Biochemist: Which surface of the target does this nanobody cover? The target is coiled-coil-helix-coiled-coil-helix domain-containing protein 7 from Macaca fascicularis.

Target sequence: MPVVTGRLRDPDINPCLSESDASTRCLDENNYDKERCSTYFLKYKNCRKFWHSIMMQRRRNGVKPCMPTAAERDEILRAMGKMPY

Starting nanobody: QVQLVESGGGLVQAGGSLRLSCAASGLDGLTLTVAWFRRAPGKEREFVAAIRRKAGNTYYADSVKGRFTISRDHAKNTVSLQMNSLRPEDTAVYYCAAGLVVTSLSLSRPERYSYWGQGTRVTVSA

The predicted pose of the binder on its target:
Amino acid sequence: MPVVTGRLRDPDINPCLSESDASTRCLDENNYDKERCSTYFLKYKNCRKFWHSIMMQRRRNGVKPCMPTAAERDEILRAMGKMPY
Amino acid sequence: QVQLVESGGGLVQAGGSLRLSCAASGLDGLTLTVAWFRRAPGKEREFVAAIRRKAGNTYYADSVKGRFTISRDHAKNTVSLQMNSLRPEDTAVYYCAAGLVVTSLSLSRPERYSYWGQGTRVTVSA
């Protein structure tokens, strides 16, 4: 059962890679105590919700790619004025 | 429901000034950009100016740089276009538009905007 790391590690495909890594690092550093890492899990969840909403709006408007690339996401975050997750 | 309502159009002599306003309601947080487009008789819509609703960055077509200023009033949910040193070539119907417009290069593309007002007519006489 191979873990496909190449595509899942591609920042243009996976918008929440840093948040996922931060959650994993927290678990590794805290003996897998999930309650001590709840803020990282919440941030990861909110990250996914935000980019899913952006993707859905781009799909409705016929914009491709529907999931913004890493460069496009940087422009969106700058346009937000503050971090949305 | 999203509504964009333009106002402030009219007849003005060349060299004069007008201030257009766009009253926006119902926009969600994913609608990042408000822009002005214009359409002269017999022509396609042309990009005029854009502003990022939250960050405040502004963008202008080369033909209006130095003469037009786009601004926002966050408290009133309005975006304004101050038009100075008007020329007969500025004669057009001016439209307010809003949308999730990701890149700066996409700002000039009318198909990237989801919401449009009905327009306000500006006529600049010689």

Structural biologist: The site spans two helical stretches and part of the loop between them. All structures here are models, and every effect on binding is predicted from them rather than measured. Numbering runs sequentially along each chain, not by an antibody scheme. Each round alters the best design so far, the template.

Biochemist: What does L30→Q do in CDR1?

Structural biologist: The starting nanobody cannot be placed reliably on the target, so L30 has no assignable partners. The variant ranks worse and is dropped. Its placement is also uncertain, leaving no structural explanation.

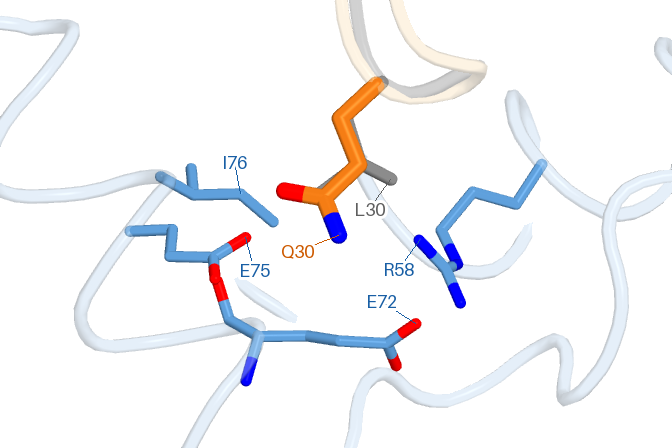
L30→Q, with the old binder overlaid on the new pose, shows the old side chain in gray, the new in orange, and target R58, E72, E75 and I76 in blue. Throughout, dashed lines are the polar contacts of just the one model drawn; some don't hold up in repeat predictions, and the text doesn't count them.

Biochemist: And L100→Y in CDR3?

Structural biologist: L100's partners are likewise unknown. Tyrosine is expected to reduce affinity, so the template stays. There is still no dependable interface to interpret.

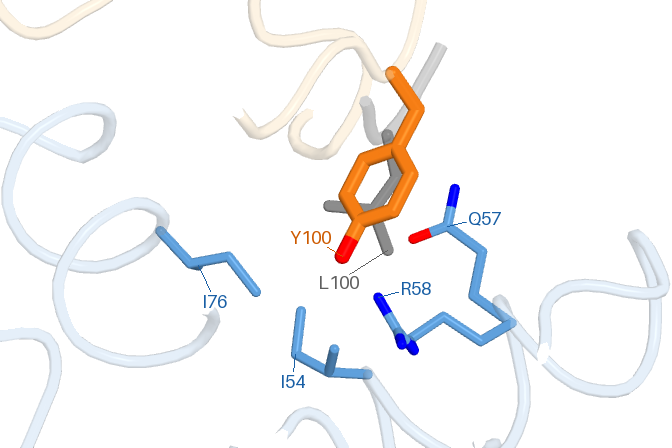
L100→Y is shown with target I54, Q57, R58 and I76.

Biochemist: What about R52→Y with K54→Y in CDR2?

Structural biologist: Neither original residue has a defined contact. The pair ranks far better and becomes the template. The nanobody now has a clear placement: its Y52 hydrogen-bonds to target E75 and rests against target A79, while its Y54 lies against target M80. Aromatic rings probably suit this nonpolar patch better than flexible, charged side chains, though I cannot divide the credit between them.

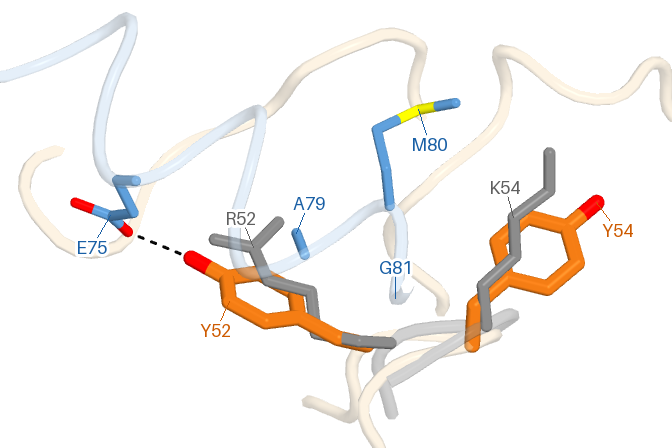
R52→Y and K54→Y are shown with target E75, A79, M80 and G81.

Biochemist: How does S106→G fare in CDR3?

Structural biologist: S106 makes no consistent contact with the target. The substitution is predicted to boost binding and is carried forward. Glycine has no regular partner either, so contacts don't explain the gain. Its backbone freedom might help the loop adopt a suitable shape.

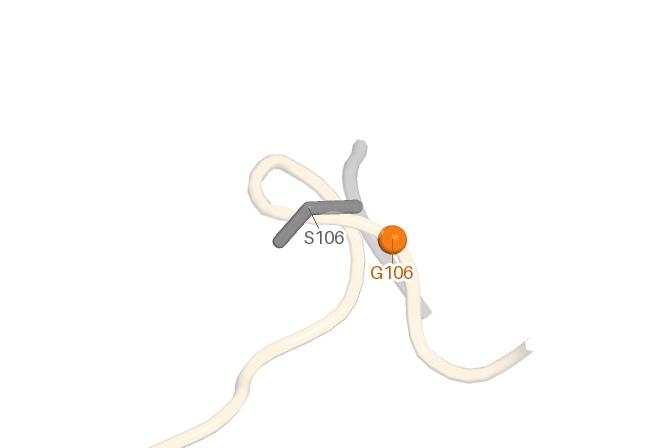
S106→G is shown with no target residue close enough to draw.

Biochemist: Suppose we combine Y54→F and S104→N?

Structural biologist: Binder Y54 touches target M80, and binder S104 hydrogen-bonds to target E75 through both backbone and side chain. The ranking is about the same, so the template stands.

F54 still meets M80, suggesting that the ring is what supplies this contact. N104 trades E75 for a hydrogen bond to the backbone of target A71 and contact with target E72. Elsewhere, binder Y52 and L105 gain contact with target E75 and E72, respectively, and binder Y59 hydrogen-bonds to target R78, but binder A55 loses its backbone bond to target A79. The gains and losses may cancel.

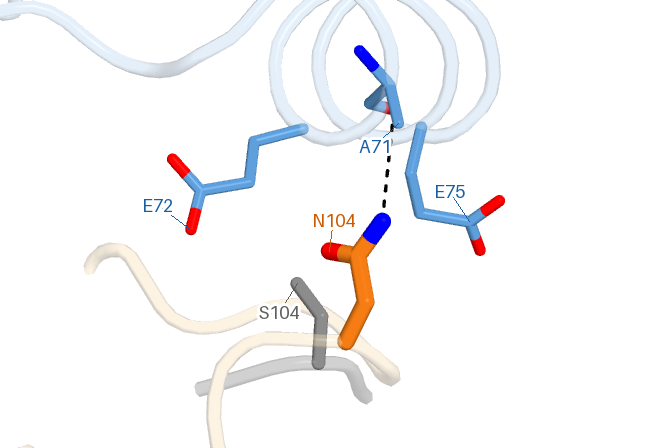
S104→N is shown with target A71, E72 and E75.

Biochemist: What happens with A55→S and T103→V?

Structural biologist: Binder A55 sits against target A79, their backbones hydrogen-bonded. Binder T103 bonds to target E75 through backbone and side chain. Predicted affinity is essentially unchanged, and the pair is not adopted. S55 still touches A79 without the hydrogen bond, V103 keeps only the backbone bond to E75, and binder R112 picks up target V63, perhaps offsetting those losses.

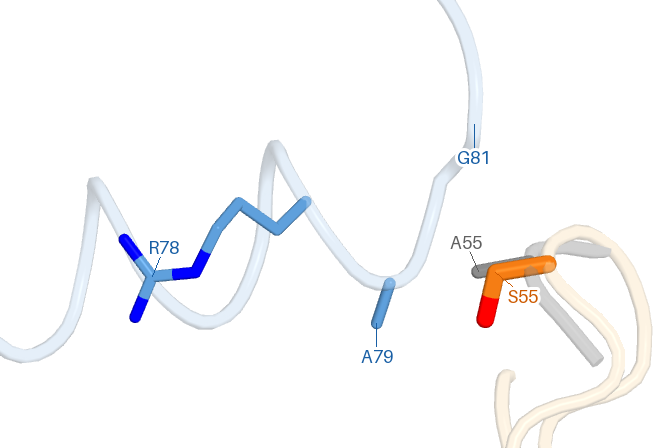
A55→S is shown with target R78, A79 and G81.

Biochemist: And a round with L30→N and V102→R?

Structural biologist: In the template, L30 nestles against target F50, S53 and I54, while V102 meets target E75 and I76. This pair is predicted to diminish binding sharply and is discarded. The nanobody no longer has a reliable placement. Removing two nonpolar contacts is a plausible cause, but either substitution could dominate.

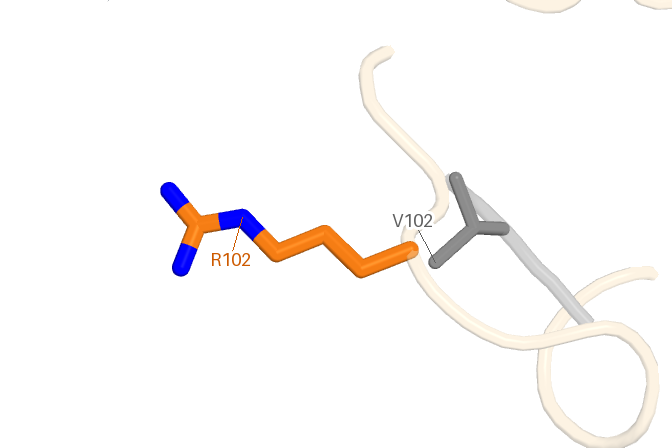
V102→R is shown with the old binder overlaid on the new pose and no target residue near enough to draw.

Biochemist: What about A55→T with V102→P?

Structural biologist: A55 has its contact and backbone bond with target A79, and V102 touches target E75 and I76. The pair ranks slightly better and enters the template. T55 keeps the A79 contact without the bond, P102 touches only E75, and binder R112 gains target V63. Proline may help hold CDR3 in shape, but neither substitution is tested alone.

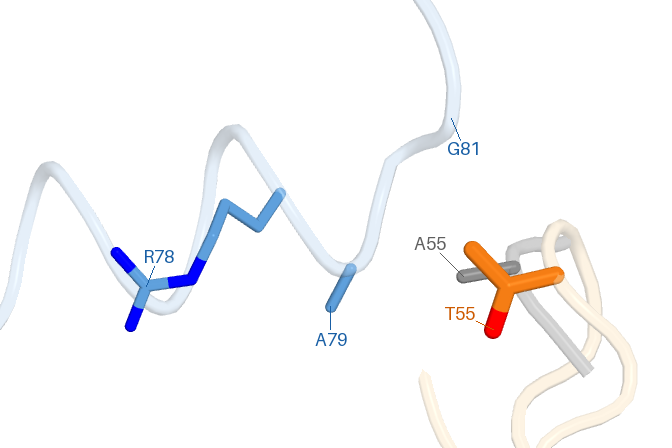
A55→T is shown with target R78, A79 and G81.

Biochemist: What does T103→V do by itself on this template?

Structural biologist: T103 holds target E75 through backbone and side-chain hydrogen bonds. Valine is expected to enhance affinity, and it is kept. Only the backbone bond remains, so the contacts offer no direct explanation. The hydroxyl's bond may not repay the cost of shedding water, and valine has a similar branched shape without that cost. The earlier neutral result included A55→S and a different template, either of which could mask a benefit.

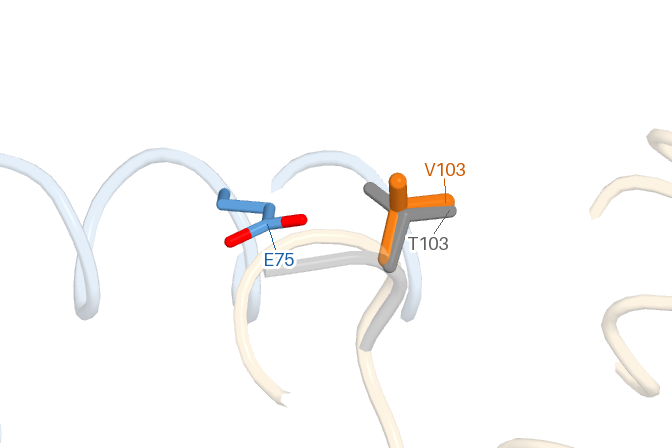
T103→V is shown with target E75.

Biochemist: How about L30→D and V103→N?

Structural biologist: L30 covers target F50, S53 and I54, and V103's backbone bonds to target E75. The variant ranks far worse, leaving the template in place. D30 hydrogen-bonds to target S53 and Q57 and still touches I54, but leaves F50. N103 retains the backbone bond. Binder P102 gains target I76, while binder S114 loses its hydrogen bond to target N61. A charge beside a nonpolar patch may cost more than the new bonds return, although N103 could also contribute.

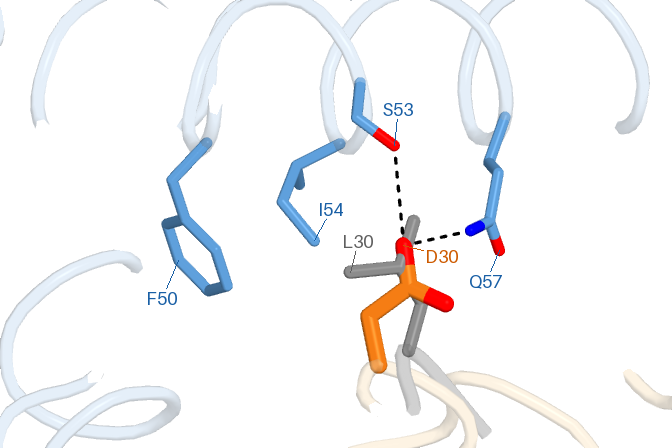
L30→D is shown with target F50, S53, I54 and Q57.

Biochemist: And L30→I alone?

Structural biologist: Leucine starts against the same target trio, F50, S53 and I54. Expected affinity hardly moves, so leucine stays. I30 preserves those contacts and adds target Q57. Binder L32 also reaches target I76, and binder R112 forms a backbone hydrogen bond with target N61. The patch seems to accept either aliphatic shape, and extra contacts need not improve a design.

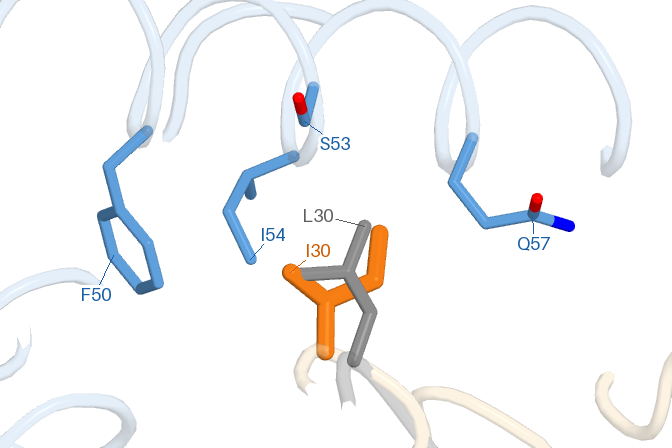
L30→I is shown with target F50, S53, I54 and Q57.

Biochemist: What does S114→L do in CDR3?

Structural biologist: S114 hydrogen-bonds to target N61. The variant ranks about level with the template and is not retained. L114 only grazes N61, and binder L32 loses target M80. Binder R112 gains a backbone hydrogen bond with N61, which may compensate.

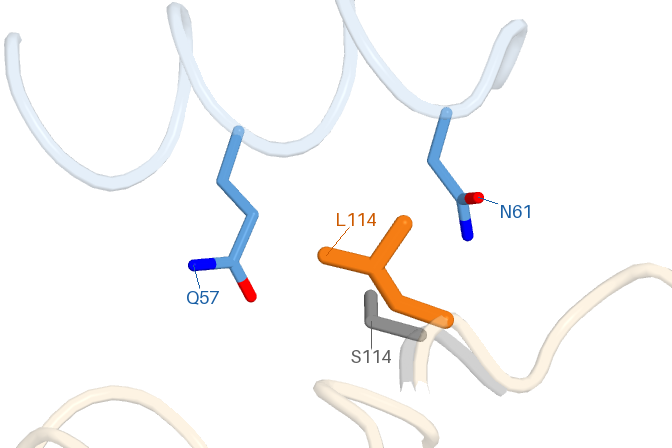
S114→L is shown with target Q57 and N61.

Biochemist: What about L32→I in CDR1 together with P102→R?

Structural biologist: L32 lies across target A79 and M80, and P102 rests on target E75. The pair is expected to reduce affinity greatly and is rejected. No trustworthy placement remains. Both variants with arginine at binder position 102 behave this way, suggesting that it fits poorly despite the nearby acidic E75. Each carries another substitution, however, so arginine's role is unproven.

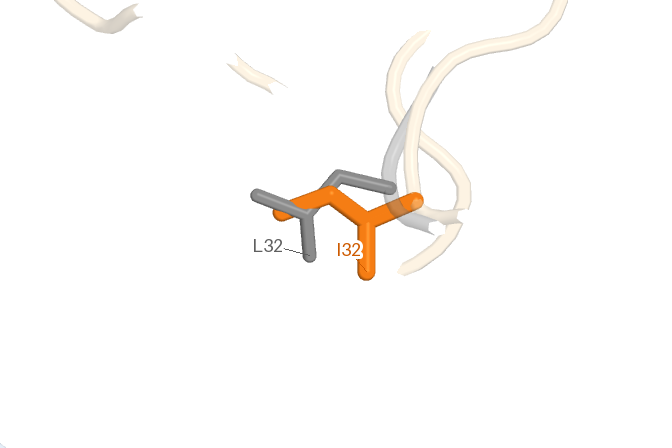
L32→I is shown with the old binder overlaid on the new pose and no target residue within drawing range.

Biochemist: How does R112→S fare?

Structural biologist: R112, in CDR3, leans on V63 in the target's loop. Serine is predicted to diminish binding, so arginine remains. S112 finds no lasting partner, and binder L32 loses target A79. Arginine's long hydrocarbon stem probably reaches a surface that serine cannot.

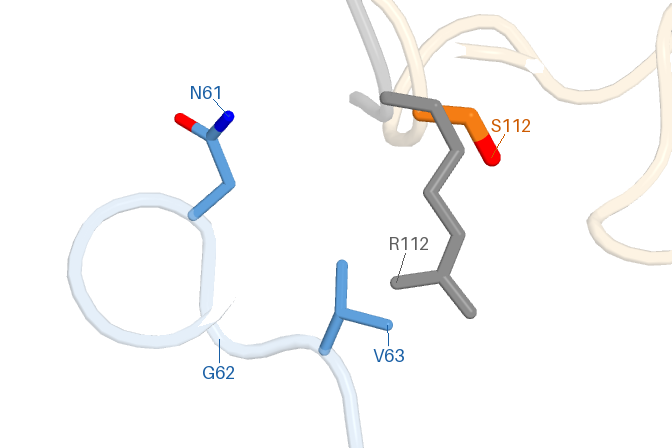
R112→S is shown with target N61, G62 and V63.

Biochemist: And L30→F with S114→N?

Structural biologist: L30 contacts target F50, S53 and I54, while S114 bonds to target N61. Together the substitutions rank worse and are set aside. F30 keeps leucine's partners and adds target Q57. N114 also touches Q57 and hydrogen-bonds to both Q57 and N61. However, binder L100 loses Q57 and binder L32 loses target M80. The larger side chains may displace useful contacts, though their separate effects are unknown.

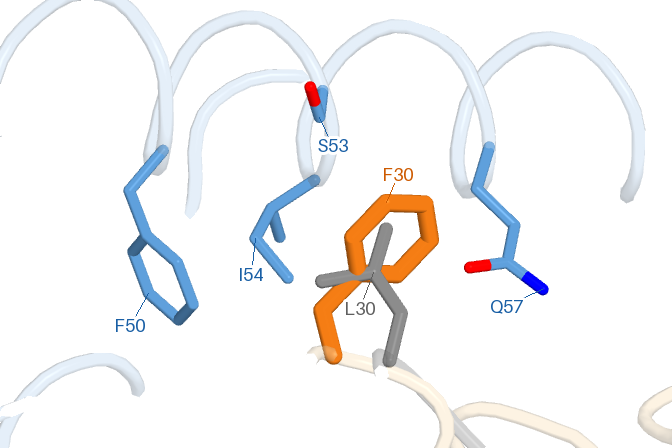
L30→F is shown with target F50, S53, I54 and Q57.

Biochemist: Which design is best overall?

Structural biologist: The template carrying R52→Y, K54→Y, A55→T, V102→P, T103→V and S106→G. It ranks far better than the start and has a confidently predicted interface.

Final sequence: QVQLVESGGGLVQAGGSLRLSCAASGLDGLTLTVAWFRRAPGKEREFVAAIYRYTGNTYYADSVKGRFTISRDHAKNTVSLQMNSLRPEDTAVYYCAAGLVPVSLGLSRPERYSYWGQGTRVTVSA

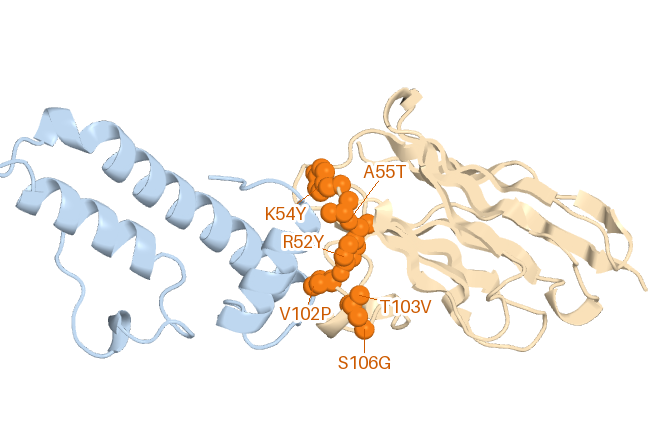
The whole final complex shows the target in pale blue, the binder in pale orange, and side chains that differ from the start as orange spheres.

Biochemist: So what does this target want from a binder?

Structural biologist: The predictions favor nonpolar cover on both helices. Binder L30 meets target F50, S53 and I54, with isoleucine an acceptable alternative, and binder L100 covers target I54 and Q57. Binder L32, Y52, Y54 and T55 cover target A79 and M80, where the aromatic pair is favored over the original basic pair.

In CDR3, the favored design sets P102 against target E75, which accepts hydrogen bonds from the backbones of binder V103 and S104 and from the S104 hydroxyl. Valine is preferred to threonine at binder position 103, and glycine to serine at 106. Binder L105 and the long R112 cover target V63, while binder S114's bond to target N61 appears replaceable.

The predictions disfavor shortening binder R112 to serine and, on the starting design, tyrosine at 100. With less certainty, since the evidence comes mostly from paired substitutions, they also argue against arginine at binder position 102 and against polar, charged or bulky aromatic side chains at 30, even when those add contacts.